Minibinder design against a wheat PH domain-containing protein

The surface covered by this 64-residue minibinder consists mostly of loops, with a few strand residues among them. It belongs to a PH domain-containing protein from Triticum, and the sequence used may be just one domain. All structures and outcomes here are computed, and none has been tested experimentally.

Target sequence: MAPPATRQPMYRILCKAGEESFSLAARDGKVCLVRNDRDDDTQHWIKDMKYSIRVKDEEGYPAMALVNKASGEALKHSLGQSHPVLLTRYNPDILDESVLWTESRDVGAGYRCIRMVNNIYLNFDALHGDKDHGGVRDGTTLILWEWTEGDNQRWKIVAW

Starting binder: QEKRFSGAWSKAEIMKEIREYLKEDGLEKYEKEFEEVLKQAKNQAEFQKLFDKLEKKVERRERQ

This is the structural model for those sequences.
């Protein structure tokens, strides 16, 4: 019996560091970068825009929840600077700012920062994924950090 | 009537996360200081500033 999956677009979250060869994934309850694999639903995300009209960040960008296809968990705000982005059970019927994020303006070549909706100063950072550390690799941790203009903080959310 | 819940910044959930963080790092003795930071903060941005400042202070104390 075919699953009714066709009404639920899926996205990959690609990091500029590593030349888009790595996507965010939920592995063992943690968020990390993994090599792209089209058959691995732990690296596929649902972009839930149901609150995008009601909730904007301070620059006016619309809020989104990013929900893992495999686990059903949403990316959740951590304790802040240097702390890993978390995963939590997603309840779409409750407006919970801690699972809401926004994309910045284009920061070059179609890349954007992904920021906490209620503190756009903190954005996705692939830990030690900058050029001085050789870029991202399989297992690179996703943290929150202030904007550094680094490739490891530049993202694309692309339809799969 | 379904209420419009603001995505309220939940201090209770944040305090739970703080306790887990402190336990993992063996820093439980600082729990009250972190709780006070959370009580003082009016929003996420202010919490982040106060939290970062306290973390740096704790790091210095632990290195002495």

At the start, binder helices 1 and 3 meet around target L79, and the binder's N-terminal loop lies near target L95 and E97. Each mutant is made from and compared with the parent sequence, the best design up to that point. Replacements are always in the binder.

G7→R replaces a loop glycine that grazes target E97. Predicted affinity increases, and the mutant becomes the parent. R7 brushes target I94 through E97, while binder E13 loses its salt bridge to target K76. A positive charge may suit the acidic D96 and E97, though these light contacts hardly explain the gain.

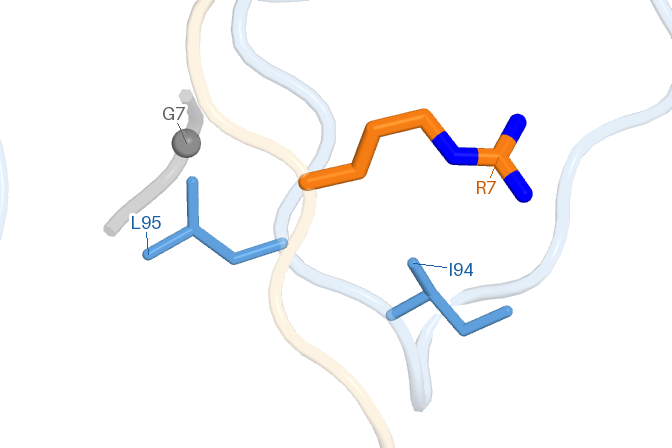
G7→R near target I94 and L95, with the old side chain gray, the new one orange and target residues blue. These views use one predicted model apiece and draw its polar contacts as dashes; the text counts only contacts that most of the models share.

F5→W, I14→L and Q44→S come together. F5 lightly touches target I94 and L95, I14 grazes target L79, and Q44 rests on target M116, N118 and N119, hydrogen bonding to the last. The predicted loss is large, with no reliable binding pose. Serine may be too short for those contacts, but any of the three could be responsible.

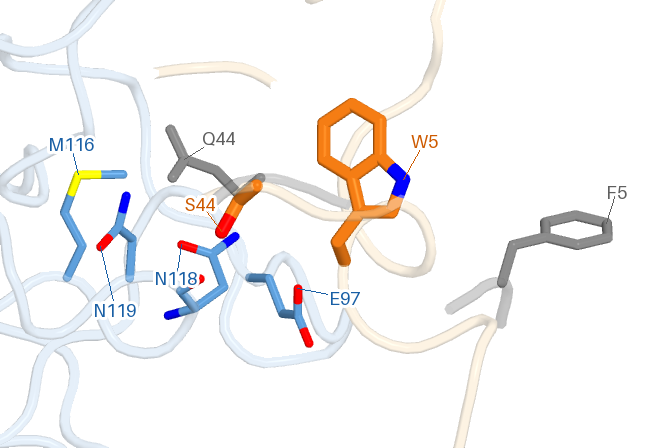
Q44→S and F5→W on the parent's pose, with target E97, M116, N118 and N119.

F51→Y adds a hydroxyl to a helix 3 ring that lies against target L79. The mutant underperforms badly in silico and cannot be placed with confidence. The hydroxyl probably crowds a nonpolar site or is buried without a partner.

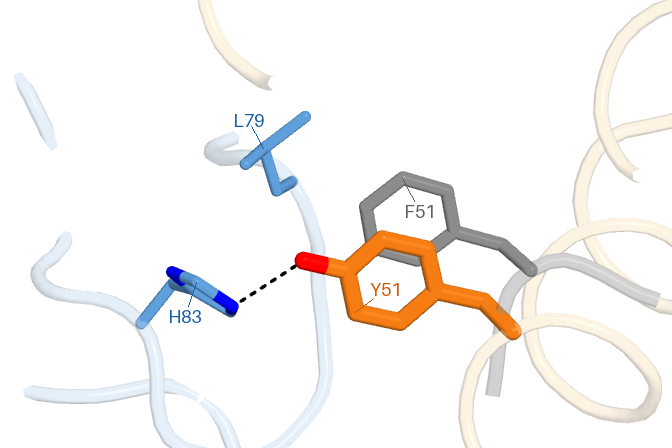
F51→Y beside target L79 and H83.

R7→H alters the residue skimming target I94 through E97. A much weaker binder is expected, and no dependable complex emerges. The short, rigid ring may fit poorly where a flexible chain can adapt.

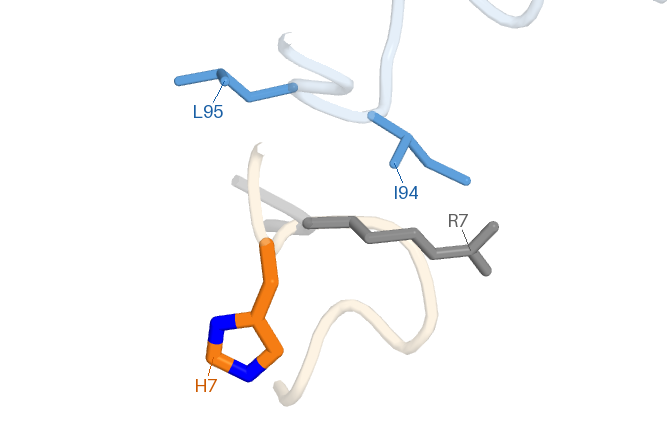
R7→H near target I94 and L95.

S6→T, E17→Y and Y21→D are combined. S6 grazes target L95. In helix 1, E17 pairs with target K76 and leans on L79, while Y21 covers target L79 and H83. The modelled interface deteriorates sharply, leaving the pose uncertain. Losing a salt bridge and putting a carboxylate beside leucine are both plausible causes.

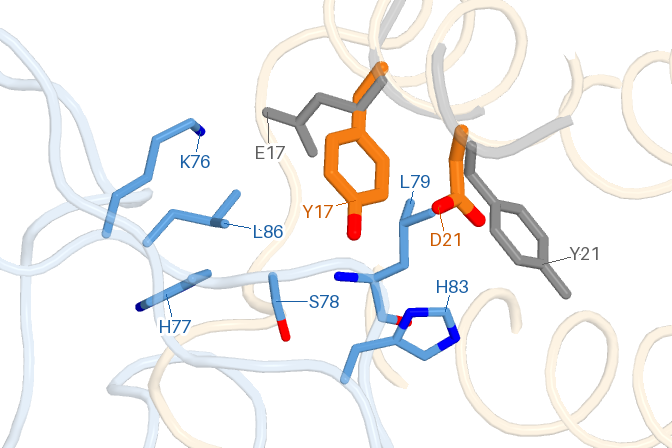
E17→Y and Y21→D on the parent's pose, with target K76, L79, H83 and L86.

Y21→R changes only the ring over target L79 and H83. Predicted affinity falls steeply, and the binder finds no convincing position. This patch seems to need a broad hydrophobic face, which arginine lacks.

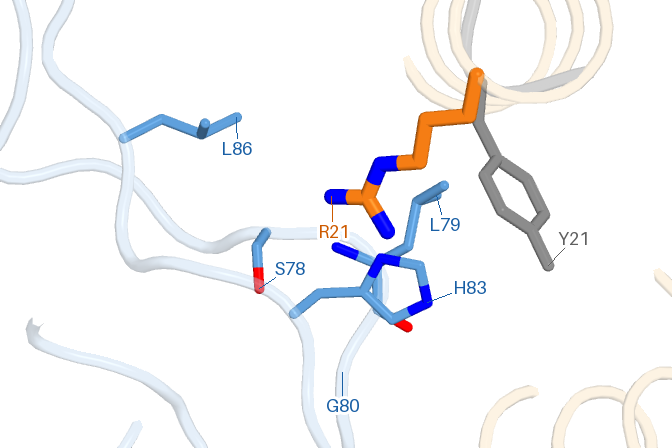
Y21→R on the parent's pose, near target L79, H83 and L86.

A45→K lengthens a helix 3 residue that only just reaches target N118 and N119. The result is a predicted gain, and K45 is kept. It lies along target N119 and Y121 and forms a salt bridge with target E58, so both its long carbon chain and its charge probably help.

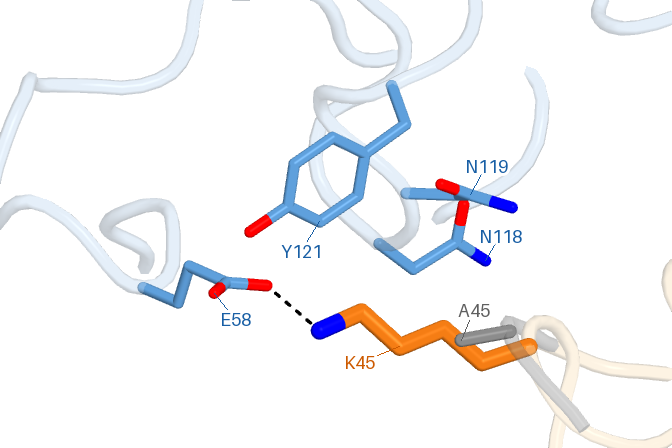
A45→K with target E58, N118, N119 and Y121.

W9→V shrinks a loop residue in light contact with target E97 and N118. Predicted affinity is about the same, and the parent stays. Valine brushes both residues and target S98, suggesting that the large ring contributes little.

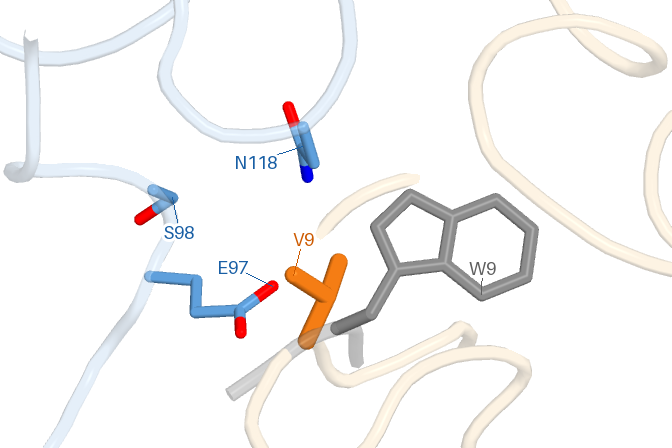
W9→V near target E97, S98 and N118.

D52→E extends a helix 3 acid that grazes target Q81. The mutant performs on a par with the parent in silico and is not kept. E52 reaches Q81 more fully, and binder A8 and Q48 gain hydrogen bonds to the target backbone. Binder I18 leaves target L79 and binder Q44 loses its bond to target N119, which may cancel the benefit.

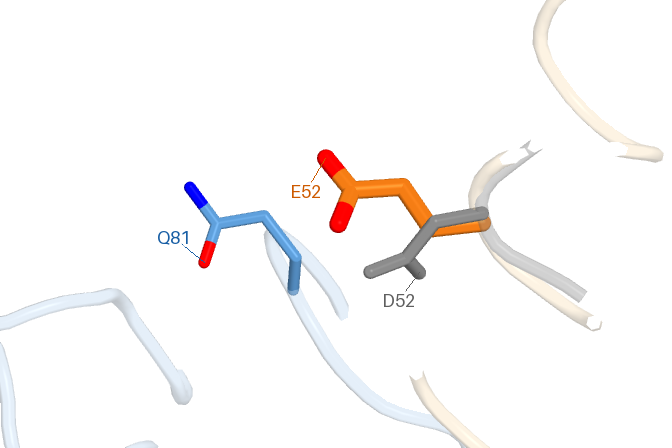
D52→E beside target Q81.

Y21→H accompanies Q48→L. Y21 covers target L79 and H83, while Q48 bonds to the backbone of target L79 and rests on L122. The mutant is expected to bind far more weakly and has no trustworthy pose. Histidine offers less nonpolar surface and leucine cannot make the side-chain hydrogen bond, so either may be at fault.

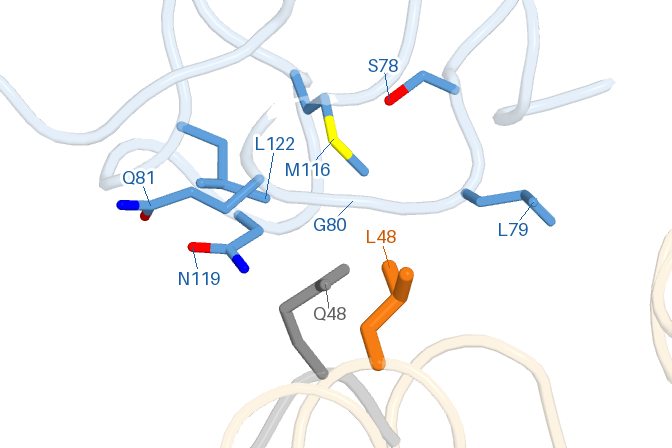
Q48→L among target L79, G80, N119 and L122.

F47→Y modifies a helix 3 ring at the fringe of target L79. A large predicted loss follows. Y47 hydrogen bonds to the L79 backbone, but binder E17 loses its salt bridge to target K76. Accommodating the hydroxyl may shift the binder at a cost that one new bond cannot repay.

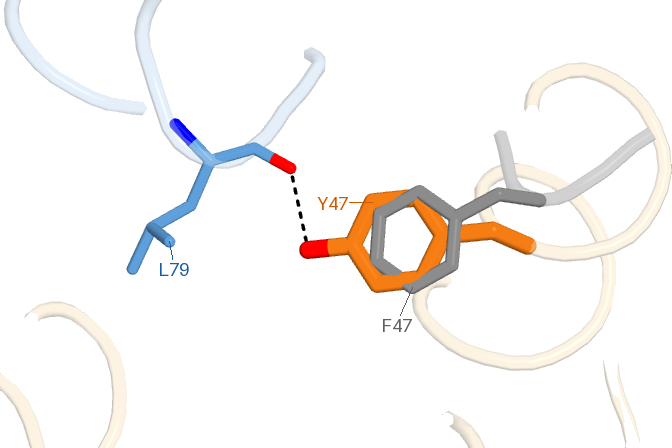
F47→Y beside target L79.

E55→L removes a helix 3 hydrogen bond to target H83. Predicted affinity decreases. Leucine scarcely reaches the histidine, so this edge of the site appears to prefer a polar partner.

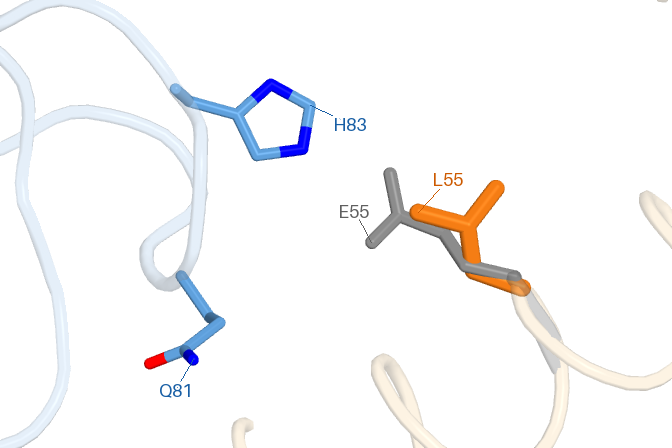
E55→L near target Q81 and H83.

R7→M takes the charge off a residue that now brushes target I94 and L95. The modelled interface is about as good as before, and R7 stays. M7 makes a backbone-to-backbone hydrogen bond with L95. Taken with the histidine result, this suggests that length and flexibility matter more here than charge.

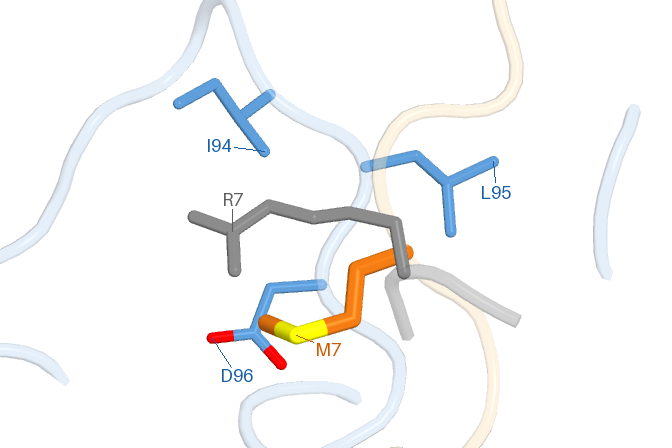
R7→M with target I94, L95 and D96.

A8→G is paired with W9→V. A8 sits against target D96 and E97, and W9 grazes target E97 and N118. This mutant outperforms the parent in silico and replaces it. G8 only skims target L95 and D96, but V9 settles on target E97 and S98, binder S6 bonds to target N118, and binder R7 pairs its backbone with that of target E97. Since valine alone is neutral, glycine probably lets the loop reseat, perhaps helped by its smaller neighbor.

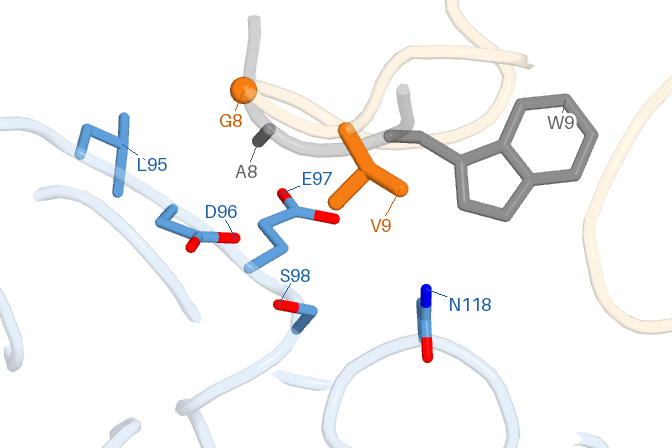
W9→V and A8→G along target L95 through S98 and N118.

E13→S shortens a helix 1 residue that by now has no steady target contact. No appreciable change in affinity is predicted, and E13 stays. Serine makes no lasting contact either, which likely explains the indifference.

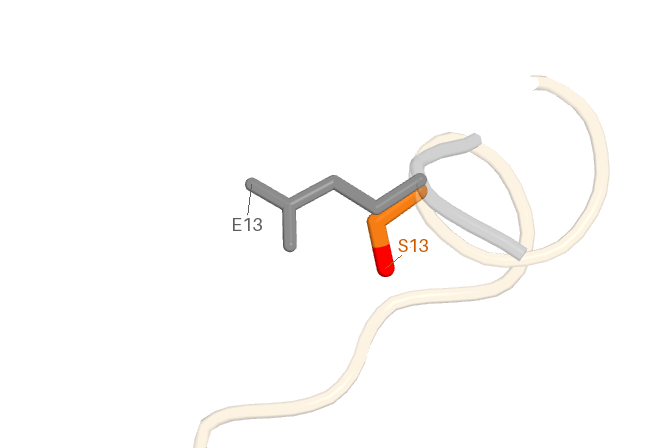
E13→S, with no target residue near enough to draw.

S6→G, V9→Q and Y21→W are made together. S6 touches target E97 and bonds to N118, V9 rests on target E97 and S98, and Y21 covers target L79 and H83. The mutant is expected to bind about as well as the parent, which is retained. G6 loses its contacts, Q9 hydrogen bonds to target K76, and W21 covers the same pair as tyrosine. Effects may offset one another, but a large aromatic at 21 seems acceptable.

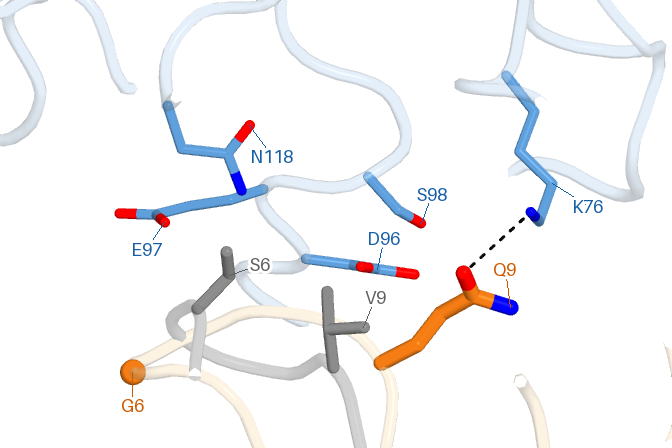
V9→Q and S6→G with target K76, E97, S98 and N118.

G8→V, Y21→G and F51→M replace a residue skimming target L95 and D96 and two rings lying on target L79. The modelled interface deteriorates severely, and no credible pose remains. Stripping the aromatic cover from L79 is a likely cause, though valine could also restrict the loop.

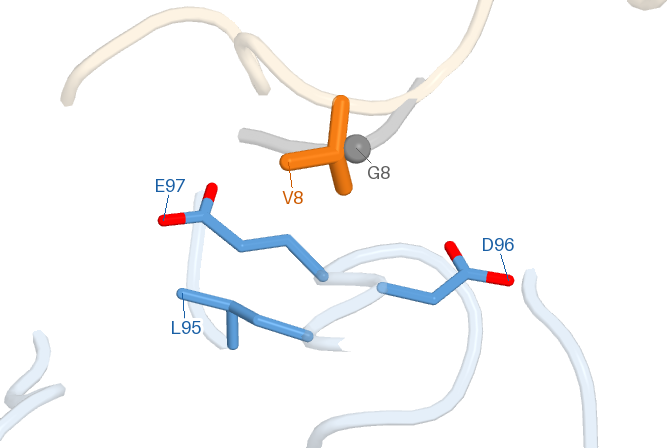
G8→V on the parent's pose, near target L95, D96 and E97.

S6→H comes with K45→F. S6 contacts target E97 and N118, and K45 contacts target E58, N119 and Y121. The pair underperforms in silico. H6 bonds to target H77 and N118, and binder K3 and R4 gain salt bridges. F45 still lies on target N119 and Y121 but cannot pair with E58, and binder Q44 loses hold of target N119. These losses may outweigh the loop's extra contacts, although neither replacement is tested alone.

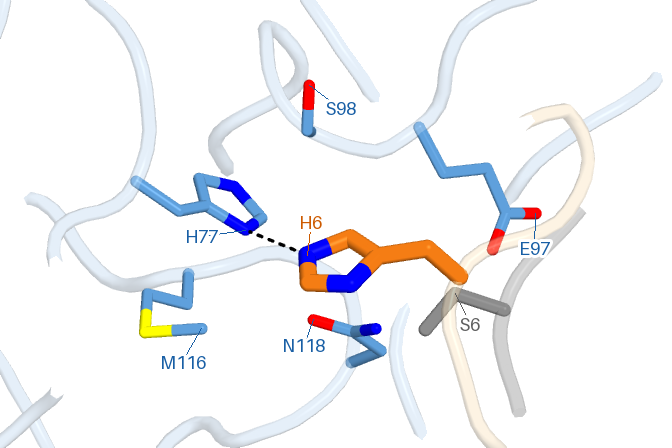
S6→H among target H77, E97, S98, M116 and N118.

S6→G, Q44→M and Q48→H are combined. S6 bonds to target N118, Q44 contacts target M116, N118 and N119, and Q48 rests on target G80 and L122. The modelled interface improves, and all three are kept. H48 fits against target G80, M116 and L122 and takes over the hydrogen bond to N119, while M44 lies on target N118. G6 only grazes target E97, but the backbone of binder F5 now bonds to target N118. Binder K45 loses its salt bridge. The fuller fit at 48 may help, but credit cannot be divided among the three.

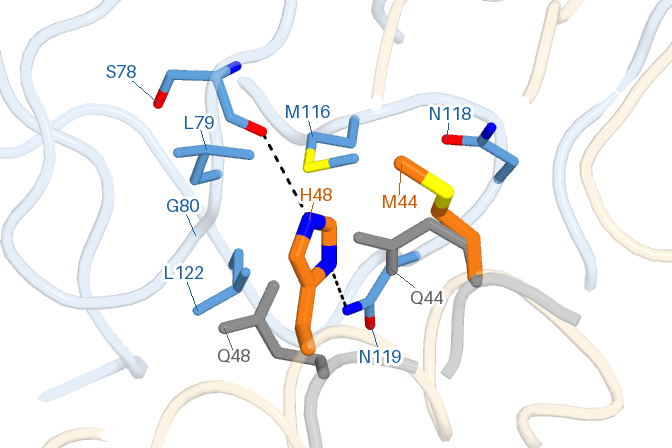
Q48→H and Q44→M with target G80, M116, N118, N119 and L122.

This last mutant is the best overall. It carries S6→G, G7→R, A8→G, W9→V, Q44→M, A45→K and Q48→H, has a confidently modelled interface, and is expected to be a much stronger binder than the starting design.

Final binder: QEKRFGRGVSKAEIMKEIREYLKEDGLEKYEKEFEEVLKQAKNMKEFHKLFDKLEKKVERRERQ

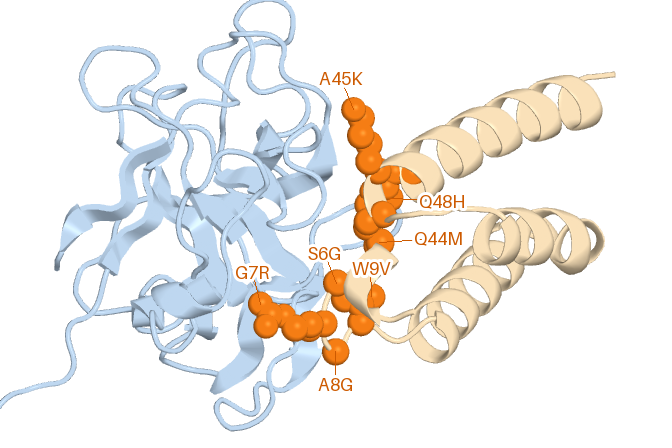
The final complex, with the target pale blue, the binder pale orange and side chains that differ from the start as orange spheres.

The predictions favor a hydrophobic cover over target L79, built from binder I18, F51 and a large aromatic at 21. Around it, they favor acidic partners for target K76 and H83, supplied by binder E17 and E55. Along helix 3, the preferred arrangement has a long side chain at 44 on target N118, lysine at 45 on target N119 and Y121, and a residue at 48 that both packs against target L122 and hydrogen bonds. The binder loop does best with a long, flexible residue at 7 and glycine at 8, letting its backbone pair with target E97. The replacements to avoid, by these predictions, are hydroxyls on the rings at 47 and 51, charged or small residues at 21, histidine at 7 and leucine at 55.